# Tuning an antibody Fv against a phage tail assembly protein

The surface this antibody covers is a patch of short helices and neighbouring loops, with greasy side chains set among charged ones. It belongs to a phage tail assembly protein from Ancylobacter, and the sequence may be just one domain of it.

Target: MTTITFSRSTTAFGEEVQEVELREPTGAEIRRIGLPFMSLPSGAIDFDMDRVAQYAVLLAKPALTPMAVDKLGGGDLIRLAVGLAPFFGDSTIPPTS

Starting Fv: VH: EVQLQESGPSLVKPSQTLSLTCSVTGDSVASNDWSWIRKFPGNKLEYMGYITSDGFTYYHPSLKSRISITRDTSKNQYYLQLNSVTTEDTATYYCASDELFVWGAGTTVTVSS VL: DIVLTQSPATLSVTPGDSVSLSCRASQSVFTLLHWYQQKSHESPRLLIKYAKTLLSGIPSRFSGSGSGTDFTLSINSVETEDFGMYFCQQVLRLPVTFGGGTKLEIK

Predicted starting complex, target first:
Amino acid sequence: MTTITFSRSTTAFGEEVQEVELREPTGAEIRRIGLPFMSLPSGAIDFDMDRVAQYAVLLAKPALTPMAVDKLGGGDLIRLAVGLAPFFGDSTIPPTS
Amino acid sequence: EVQLQESGPSLVKPSQTLSLTCSVTGDSVASNDWSWIRKFPGNKLEYMGYITSDGFTYYHPSLKSRISITRDTSKNQYYLQLNSVTTEDTATYYCASDELFVWGAGTTVTVSS
Amino acid sequence: DIVLTQSPATLSVTPGDSVSLSCRASQSVFTLLHWYQQKSHESPRLLIKYAKTLLSGIPSRFSGSGSGTDFTLSINSVETEDFGMYFCQQVLRLPVTFGGGTKLEIK
Repeated sequence: MTTITFSRSTTAFGEEVQEVELREPTGAEIRRIGLPFMSLPSGAIDFDMDRVAQYAVLLAKPALTPMAVDKLGGGDLIRLAVGLAPFFGDSTIPPTS
Repeated sequence: EVQLQESGPSLVKPSQTLSLTCSVTGDSVASNDWSWIRKFPGNKLEYMGYITSDGFTYYHPSLKSRISITRDTSKNQYYLQLNSVTTEDTATYYCASDELFVWGAGTTVTVSS
Repeated sequence: DIVLTQSPATLSVTPGDSVSLSCRASQSVFTLLHWYQQKSHESPRLLIKYAKTLLSGIPSRFSGSGSGTDFTLSINSVETEDFGMYFCQQVLRLPVTFGGGTKLEIK
């Protein structure tokens, strides 16, 4: 479970949503949707925003719709994408001592 | 109780623009997300697109070059405009709310010379 | 696009029969699939959301099952009010897509 707090609320099913919990996807779900990001040759990370939206619709509680994802600002969409990353292994720098 | 009602012409000539209105009662057009869906002869449904409460639009890729979905919050209505129609656009057109699971009864539009 | 294939296209039954309607997706939609009923001259009505969840006010003779690519709507002991069209809808991926429908008719 990863909690994502949006900088401004979206709406889904007639309710304002400013915070969701994302459950961990199963291996089967990952094989079907694929990775929500890739490393570019430059070393930069490129998010697949269609896959990010599919994971959000699949994993979020309270439930989101594609319309609810569309109403998120770019910063909040990136927060969703980043929030998914721990489920796919930690490719970031480990905690320093 | 939310109710949706489609209105517009029942006959449109090829190459013209199809314009439909959805009148919403029981909720504010500004407060929800609204879609257009059509059913072709033979019962095939196509999700055409939507407009969100924030005014953002999504259009089916096959329609993107000729579709427009807009709204007028003062009239509590939203609209479908489909340009350059052909006989293959003959269908029953529905307005709907995906999240409220409410559809209009539909309006049949025939595109014919 | 995710293609939903419904079968059979037409199902002729006598009231009191139990039936199953099939919806098959071209790729997994997990449980993100809805079932609608549409009677003649009426708006479509949602019966089942998220594959299995029966909406309030829908008779308990309706049930949904399945996940992934294969889904079933079951009606135990069909009543005369159940005749009409049934559509499945996936909501995982844009564009939202629908099945071709199953017509349930009196034998």

All structures and binding changes here come from computation, and none has been checked by measurement.

HC and LC mark the antibody's heavy and light chains, each numbered sequentially rather than by an antibody scheme. Every candidate is built on and compared with the baseline, the best design so far.

## HC Glu99Gly + LC Phe30Tyr

Q: HC Glu99, in CDR-H3, touches target Ala12 and hydrogen-bonds to Thr65 and the Phe13 backbone. LC Phe30, in CDR-L1, lies against target Glu29, Arg32, Ile33 and Leu58. What do glycine and tyrosine do here?

A: Predicted affinity falls sharply, and no reliable pose emerges. Glycine gives up the side-chain hydrogen bonds, while tyrosine brings a hydroxyl to a partly greasy patch. Either could be responsible.

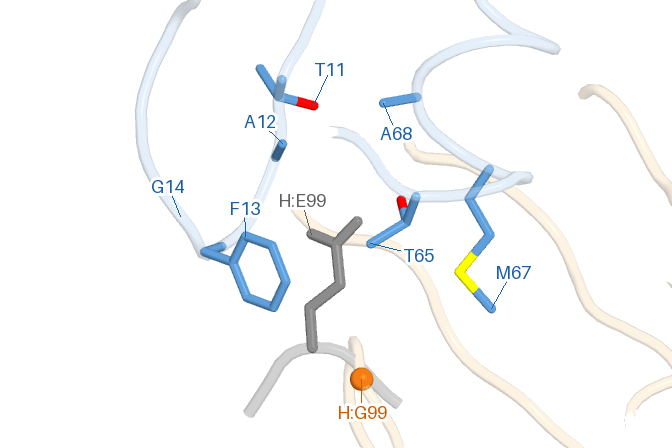
HC Glu99Gly overlaid on the earlier pose near target Phe13 and Thr65, with the old side chain gray, the new one orange and target residues blue. Here and below, any dashes link polar atoms that lie close in one sampled model; only those that persist from model to model count as bonds in the text.

## HC Ser53Tyr + LC Leu92Thr

Q: HC Ser53 only grazes target Thr11 and Lys71, and LC Leu92 rests on target Gln54. How does enlarging the first and shrinking the second work out?

A: The candidate is far inferior by the score, with no trustworthy placement. Tyrosine may crowd the interface, or threonine may cover Gln54 poorly.

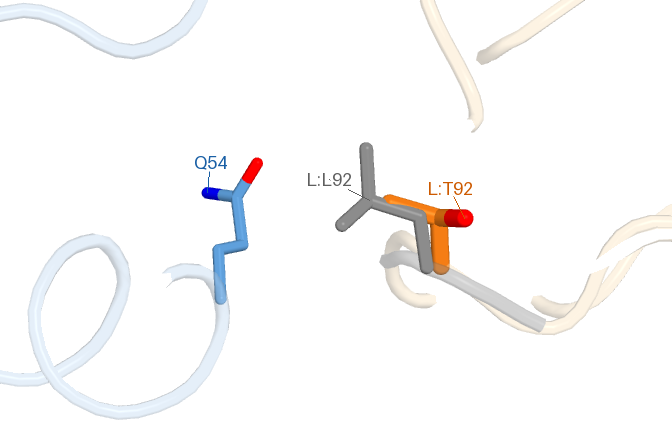
LC Leu92Thr overlaid on the earlier pose beside target Gln54.

## HC Tyr50Ile + HC Thr52Val

Q: In CDR-H2, HC Tyr50 contacts target Met67 and hydrogen-bonds to Asp70, while HC Thr52 leans on target Lys71. What if both become aliphatic?

A: A much weaker binder is expected, and its pose is uncertain. Both hydroxyls disappear beside charged target residues, along with the tyrosine ring, which plausibly spoils the fit.

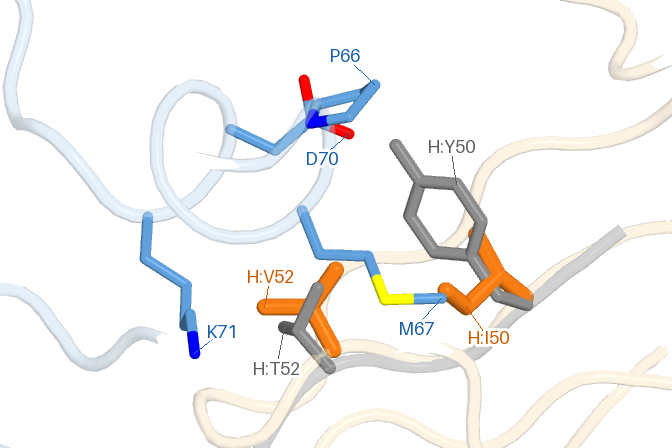
HC Tyr50Ile + HC Thr52Val overlaid on the earlier pose near target Met67, Asp70 and Lys71.

## HC Glu99Asp + HC Phe101Arg

Q: HC Glu99 reaches target Ala12, Phe13 and Thr65, and HC Phe101 also meets Phe13. What follows from a shorter acid and an arginine?

A: Predicted affinity rises, making this the baseline. Both new residues touch target Phe13, and HC Asp99 hydrogen-bonds to the target Gly14 backbone.

Elsewhere, HC Asp98 gains a salt bridge to target Lys71, HC Tyr50 reaches that lysine, and LC Tyr50 meets target Phe13. HC Asp33 and Asp98 leave target Met67, and HC Asp54 leaves Lys71. Better charge pairing may explain the gain, though neither substitution can claim it alone.

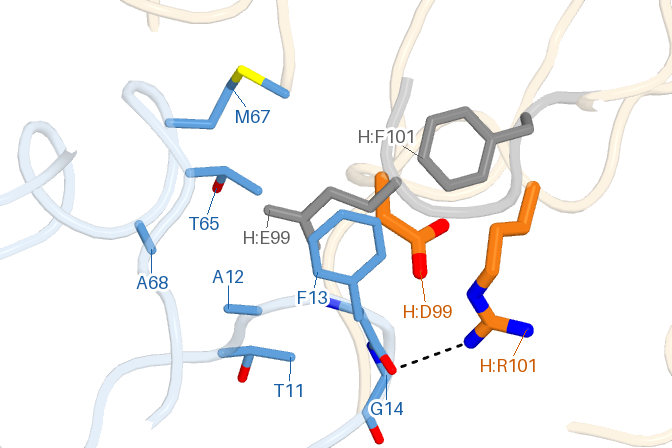
HC Glu99Asp + HC Phe101Arg near target Phe13, Gly14 and Thr65.

## HC Asp54Tyr + HC Asp99Asn

Q: HC Asp54 now forms a salt bridge with target Arg8, and HC Asp99 holds the target backbone at Gly14. What happens when both become neutral?

A: Predicted affinity is much lower, and the model cannot settle on a complex. Tyrosine adds bulk and cannot form the salt bridge, while asparagine is a poorer acceptor for backbone NH groups. Their effects cannot be separated.

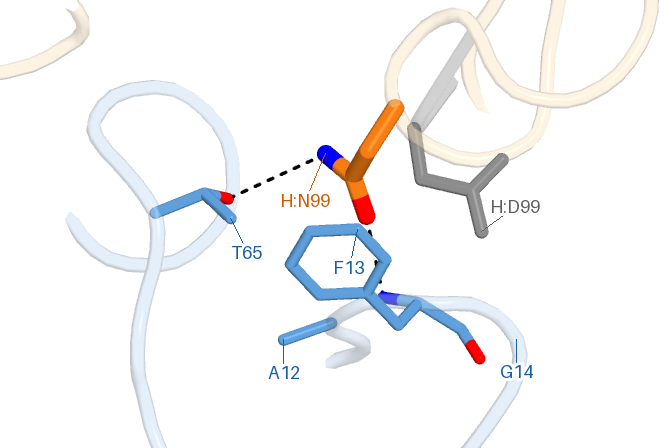
HC Asp99Asn near target Phe13 and Gly14.

## LC Val91Ile

Q: LC Val91, in CDR-L3, sits against target Pro66. What does one more carbon do?

A: This candidate is superior by the score and becomes the baseline. Isoleucine only brushes target Val57 and Pro66. Its greasy character suits both, but such faint contact does not explain the gain.

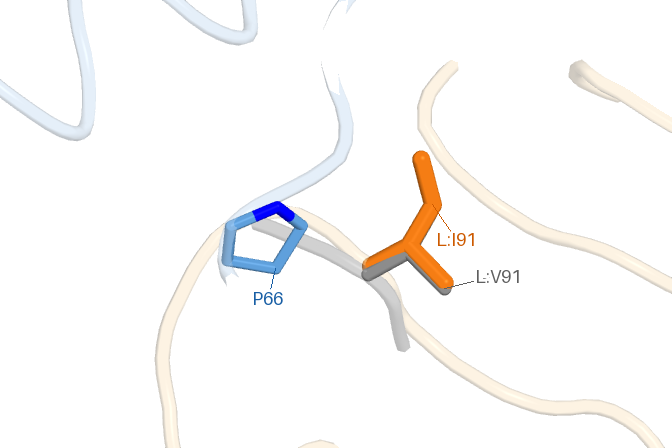
LC Val91Ile beside target Pro66.

## LC Tyr50Trp

Q: LC Tyr50, in CDR-L2, contacts target Phe13 and Ala63. How does a larger ring fare?

A: Predicted affinity is essentially unchanged, so tyrosine stays. Tryptophan touches the same residues, suggesting that either ring serves. A salt bridge also appears between LC Arg93 and target Asp50, with no net benefit.

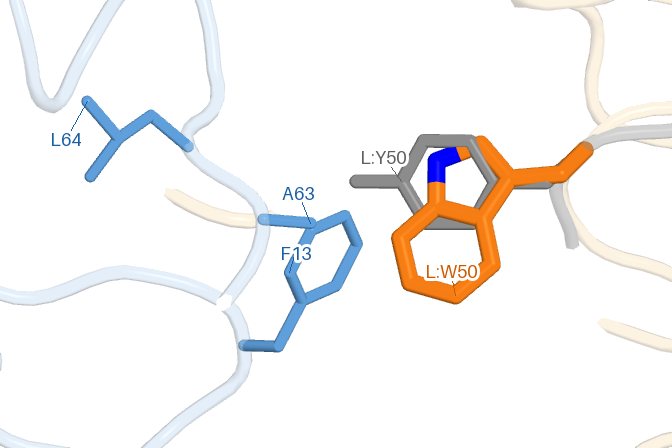
LC Tyr50Trp near target Phe13 and Ala63.

## HC Arg101Leu + LC Ile91Val

Q: HC Arg101 lies against target Phe13, and LC Ile91 skims target Val57 and Pro66. What comes of leucine at the first and valine at the second?

A: The pair is expected to give a weaker binder. Leucine still meets Phe13, valine rests on Pro66, and LC Arg93 pairs with target Asp50. However, HC Asp99 loses a hydrogen bond that the baseline makes to the target Phe13 backbone. Arginine may help position that aspartate, but the valine also undoes an earlier gain.

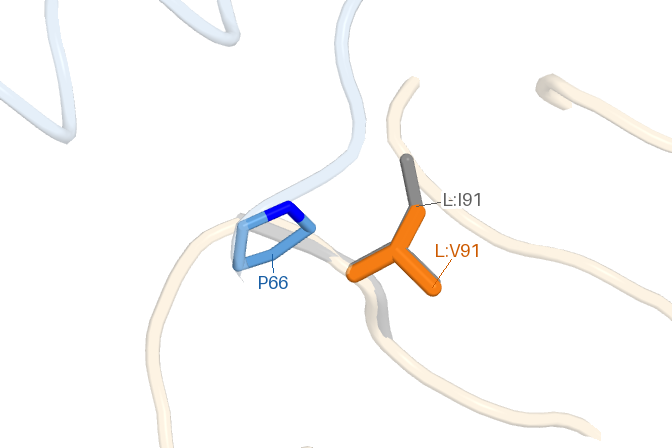
LC Ile91Val beside target Pro66.

## HC Asp99Tyr

Q: HC Asp99 touches target Phe13 and hydrogen-bonds to the backbone there and at Gly14. What does an aromatic residue do in its place?

A: Predicted affinity falls. The antibody adopts a different pose, with the tyrosine against target Ser39, Leu40 and Pro41. A large neutral ring probably cannot reproduce the acid's grip on the original loop.

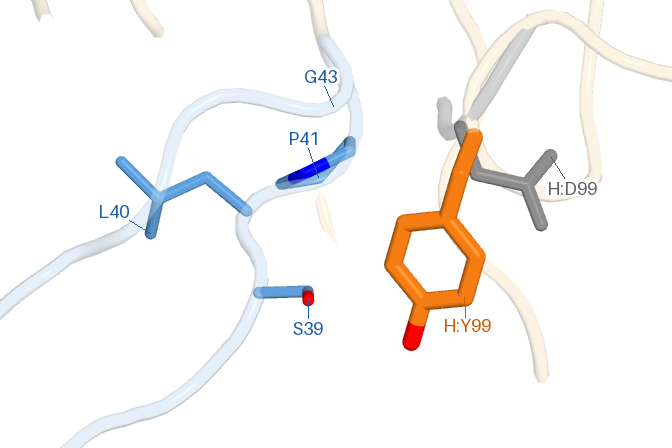
HC Asp99Tyr near target Ser39, Leu40 and Pro41, with the old binder laid onto the new pose.

## HC Tyr50Glu + LC Leu94Phe

Q: HC Tyr50 spans target Met67, Asp70 and Lys71, with a hydrogen bond to Asp70. LC Leu94 covers target Pro66, Met67 and Asp70. How are glutamate and phenylalanine received?

A: By the score the candidate is greatly inferior, and it lacks a dependable pose. Glutamate may be repelled by Asp70, and phenylalanine may be too large for leucine's space.

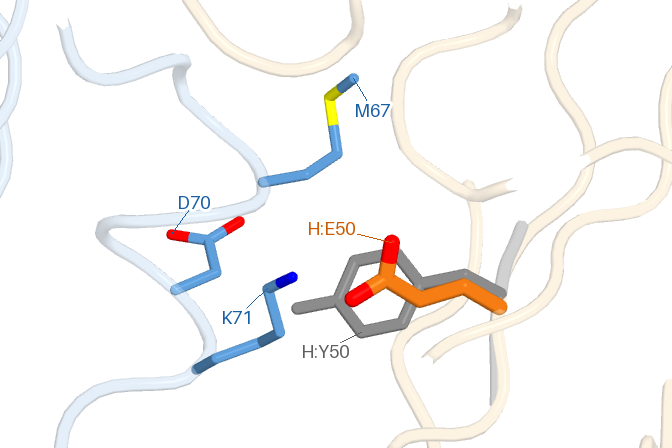
HC Tyr50Glu near target Met67, Asp70 and Lys71.

## HC Asp99Glu

Q: HC Asp99 binds the target backbone at Phe13 and Gly14. What if it returns to the starting glutamate, with the same charge and a longer reach?

A: Predicted affinity drops steeply, with no credible pose. Glutamate did make contacts in the starting design, so context seems to matter. With HC Arg101 and LC Ile91 present, the longer acid may no longer line up with the loop.

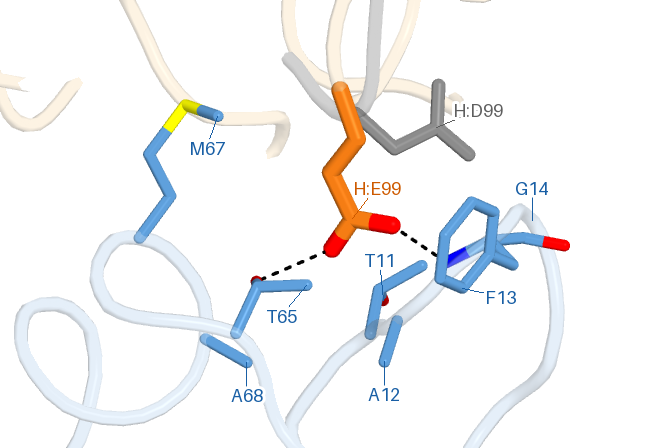
HC Asp99Glu near target Phe13, Gly14 and Thr65.

## LC Leu32Tyr + LC Leu92Gln

Q: LC Leu32 nestles against target Val57 and Leu58, and LC Leu92 against target Gln54. What do more polar side chains do along this helix?

A: The expected result is a far weaker binder that cannot be placed reliably. Tyrosine could overfill a snug hydrophobic contact, or glutamine could pack less well than leucine.

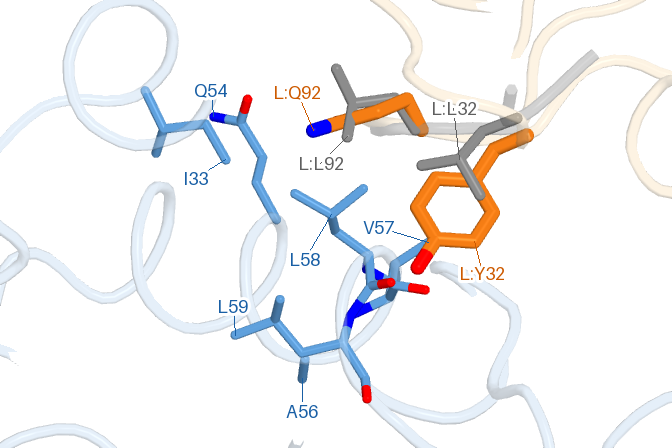
LC Leu32Tyr + LC Leu92Gln overlaid on the earlier pose near target Gln54, Val57 and Leu58.

## HC Phe56Lys + LC Arg93Thr

Q: HC Phe56 has no lasting contact with the target, while LC Arg93 touches target Gln54. What do lysine and threonine change?

A: Predicted affinity is higher, and both substitutions join the baseline. Lysine likewise makes no lasting contact, and threonine keeps Gln54. In CDR-L1, LC Gln27 and the LC Ser28 backbone gain hydrogen bonds to target Arg32. Meanwhile, HC Asp99 loses its bond to the target Phe13 backbone, and LC Tyr50 leaves target Ala63.

Removing a positive charge may let the light chain settle closer to Arg32, though the lysine's share is unknown.

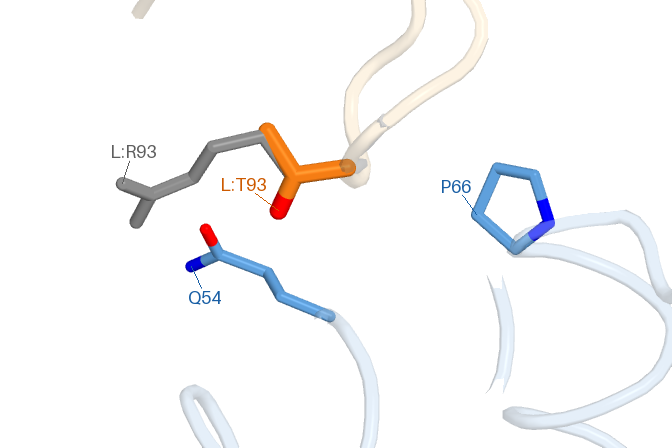
LC Arg93Thr near target Gln54 and Pro66.

## HC Asp54Ser + LC Ile91Val

Q: HC Asp54 pairs with target Arg8, and LC Ile91 lightly touches target Val57 and Pro66. What is the effect of shrinking both?

A: The candidate is about level by the score, and the baseline stands. Serine has no persistent target contact, and valine grazes the same residues as isoleucine. The Arg8 salt bridge therefore looks dispensable, and isoleucine's advantage may depend on context, unless the two changes offset each other.

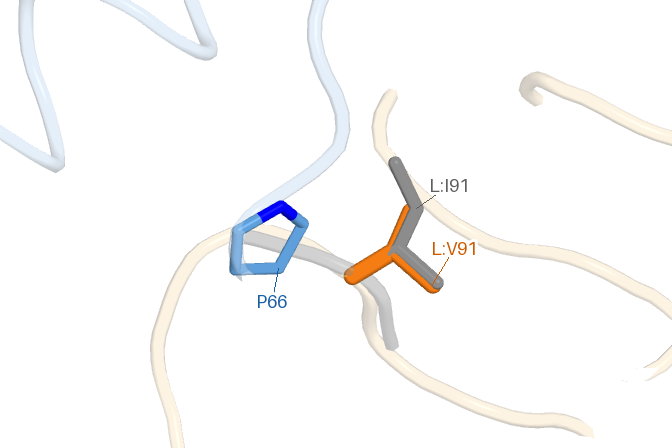
LC Ile91Val beside target Pro66.

## HC Tyr50Phe + LC Phe30Tyr

Q: HC Tyr50 hydrogen-bonds to target Asp70 while contacting Met67 and Lys71. LC Phe30 covers target Glu29, Arg32, Ile33 and Leu58. What if one ring loses a hydroxyl and the other gains one?

A: Predicted affinity falls a long way, leaving no convincing pose. Phenylalanine cannot bond to Asp70, and tyrosine may bury a polar group against Ile33 and Leu58. Each position has featured in other large losses, but neither has been changed alone.

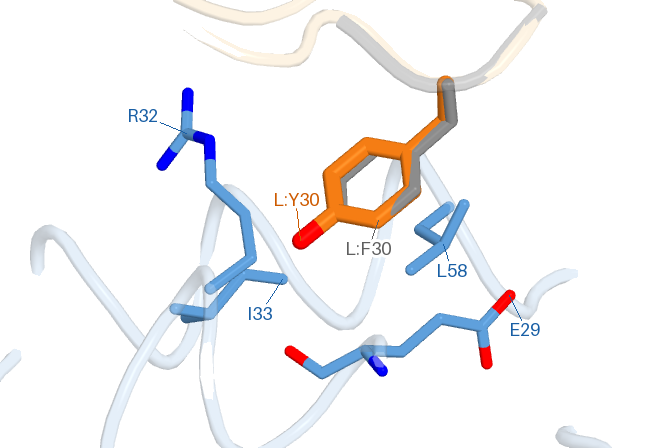
LC Phe30Tyr overlaid on the earlier pose near target Glu29, Arg32, Ile33 and Leu58.

## HC Asp33Asn + LC Lys49Ser

Q: HC Asp33, in CDR-H1, forms a salt bridge with target Lys71. LC Lys49 is a framework residue with no regular target contact. What happens without these charges?

A: The candidate is inferior by the score. Asparagine only skims target Thr11 and Lys71, serine stays clear of the target, and HC Asp99 loses its bond to the target Gly14 backbone. The missing salt bridge is a likely cause, although an indirect effect of the serine is possible.

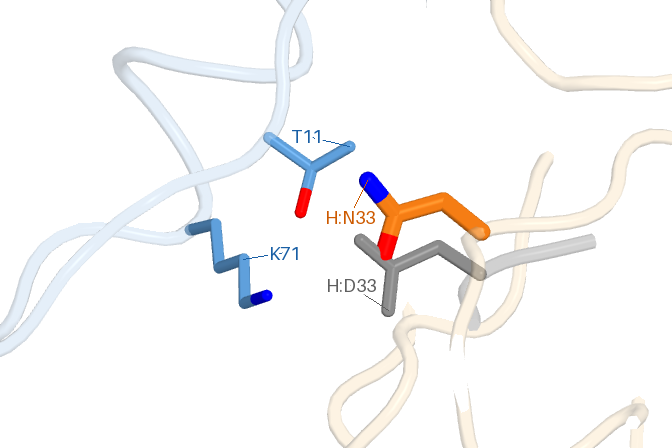
HC Asp33Asn near target Thr11 and Lys71.

## LC Ser28Thr

Q: LC Ser28 lies against target Arg32 and hydrogen-bonds to it through its own backbone. What does an added methyl group do?

A: Predicted affinity is lower, so serine stays. Threonine still touches Arg32, but the backbone bond goes, as do LC Gln27's hydrogen bond and packing with that arginine. The branched side chain probably nudges the loop out of position.

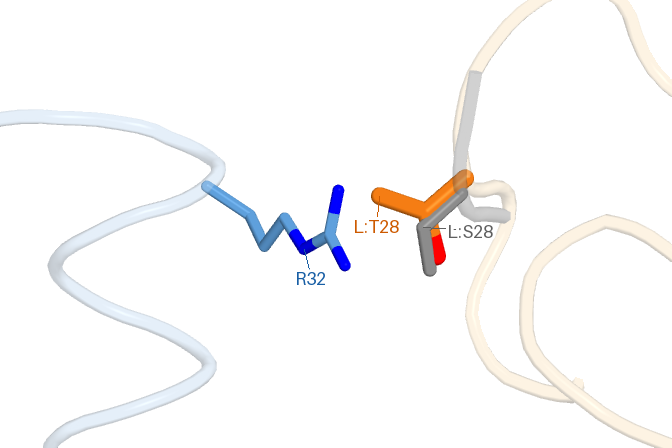
LC Ser28Thr beside target Arg32.

## The resulting design

The best design carries HC Phe56Lys + HC Glu99Asp + HC Phe101Arg + LC Val91Ile + LC Arg93Thr. It is expected to be a much stronger binder than the starting Fv, and its interface is modelled with confidence.

Final Fv: VH: EVQLQESGPSLVKPSQTLSLTCSVTGDSVASNDWSWIRKFPGNKLEYMGYITSDGKTYYHPSLKSRISITRDTSKNQYYLQLNSVTTEDTATYYCASDDLRVWGAGTTVTVSS VL: DIVLTQSPATLSVTPGDSVSLSCRASQSVFTLLHWYQQKSHESPRLLIKYAKTLLSGIPSRFSGSGSGTDFTLSINSVETEDFGMYFCQQILTLPVTFGGGTKLEIK

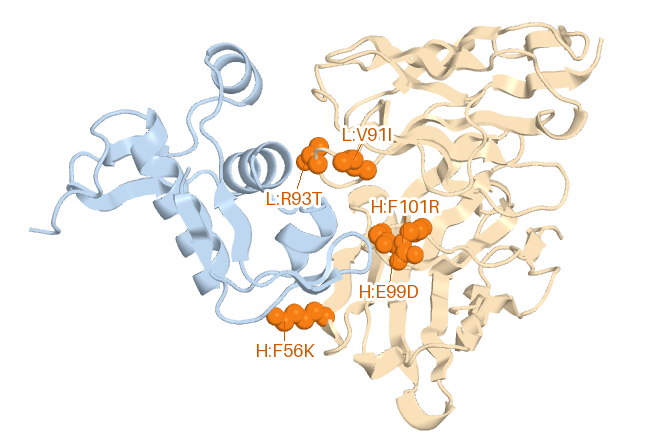
The final complex, with the target pale blue, the binder pale orange and side chains that differ from the start shown as orange spheres.

## What this target wants

On the heavy chain, the predictions favor aspartates at HC 33 and 98 to pair with target Lys71, and tyrosine at HC 50 to cover target Met67 and hydrogen-bond to Asp70. The target loop at Phe13 and Gly14 is best met by a short acid at HC 99, here accompanied by HC Arg101.

On the light chain, they favor hydrophobic coverage: LC Phe30 over target Ile33 and Leu58, LC Leu32 on Val57 and Leu58, LC Leu92 on Gln54, and LC Leu94 on Pro66 and Met67. The evidence for these comes from paired substitutions. LC Gln27 and a small serine at LC 28 engage target Arg32, while threonine suffices at LC 93. LC 50, HC 54 and LC 91 appear more forgiving, although isoleucine at LC 91 gives a predicted gain when tested alone.

The predictions argue against lengthening the acid at HC 99 or making it aromatic, and against branching at LC 28. More tentatively, they discourage neutralizing HC Asp33, removing the hydroxyl of HC Tyr50, and adding bulk or polarity to the light chain's hydrophobic contacts.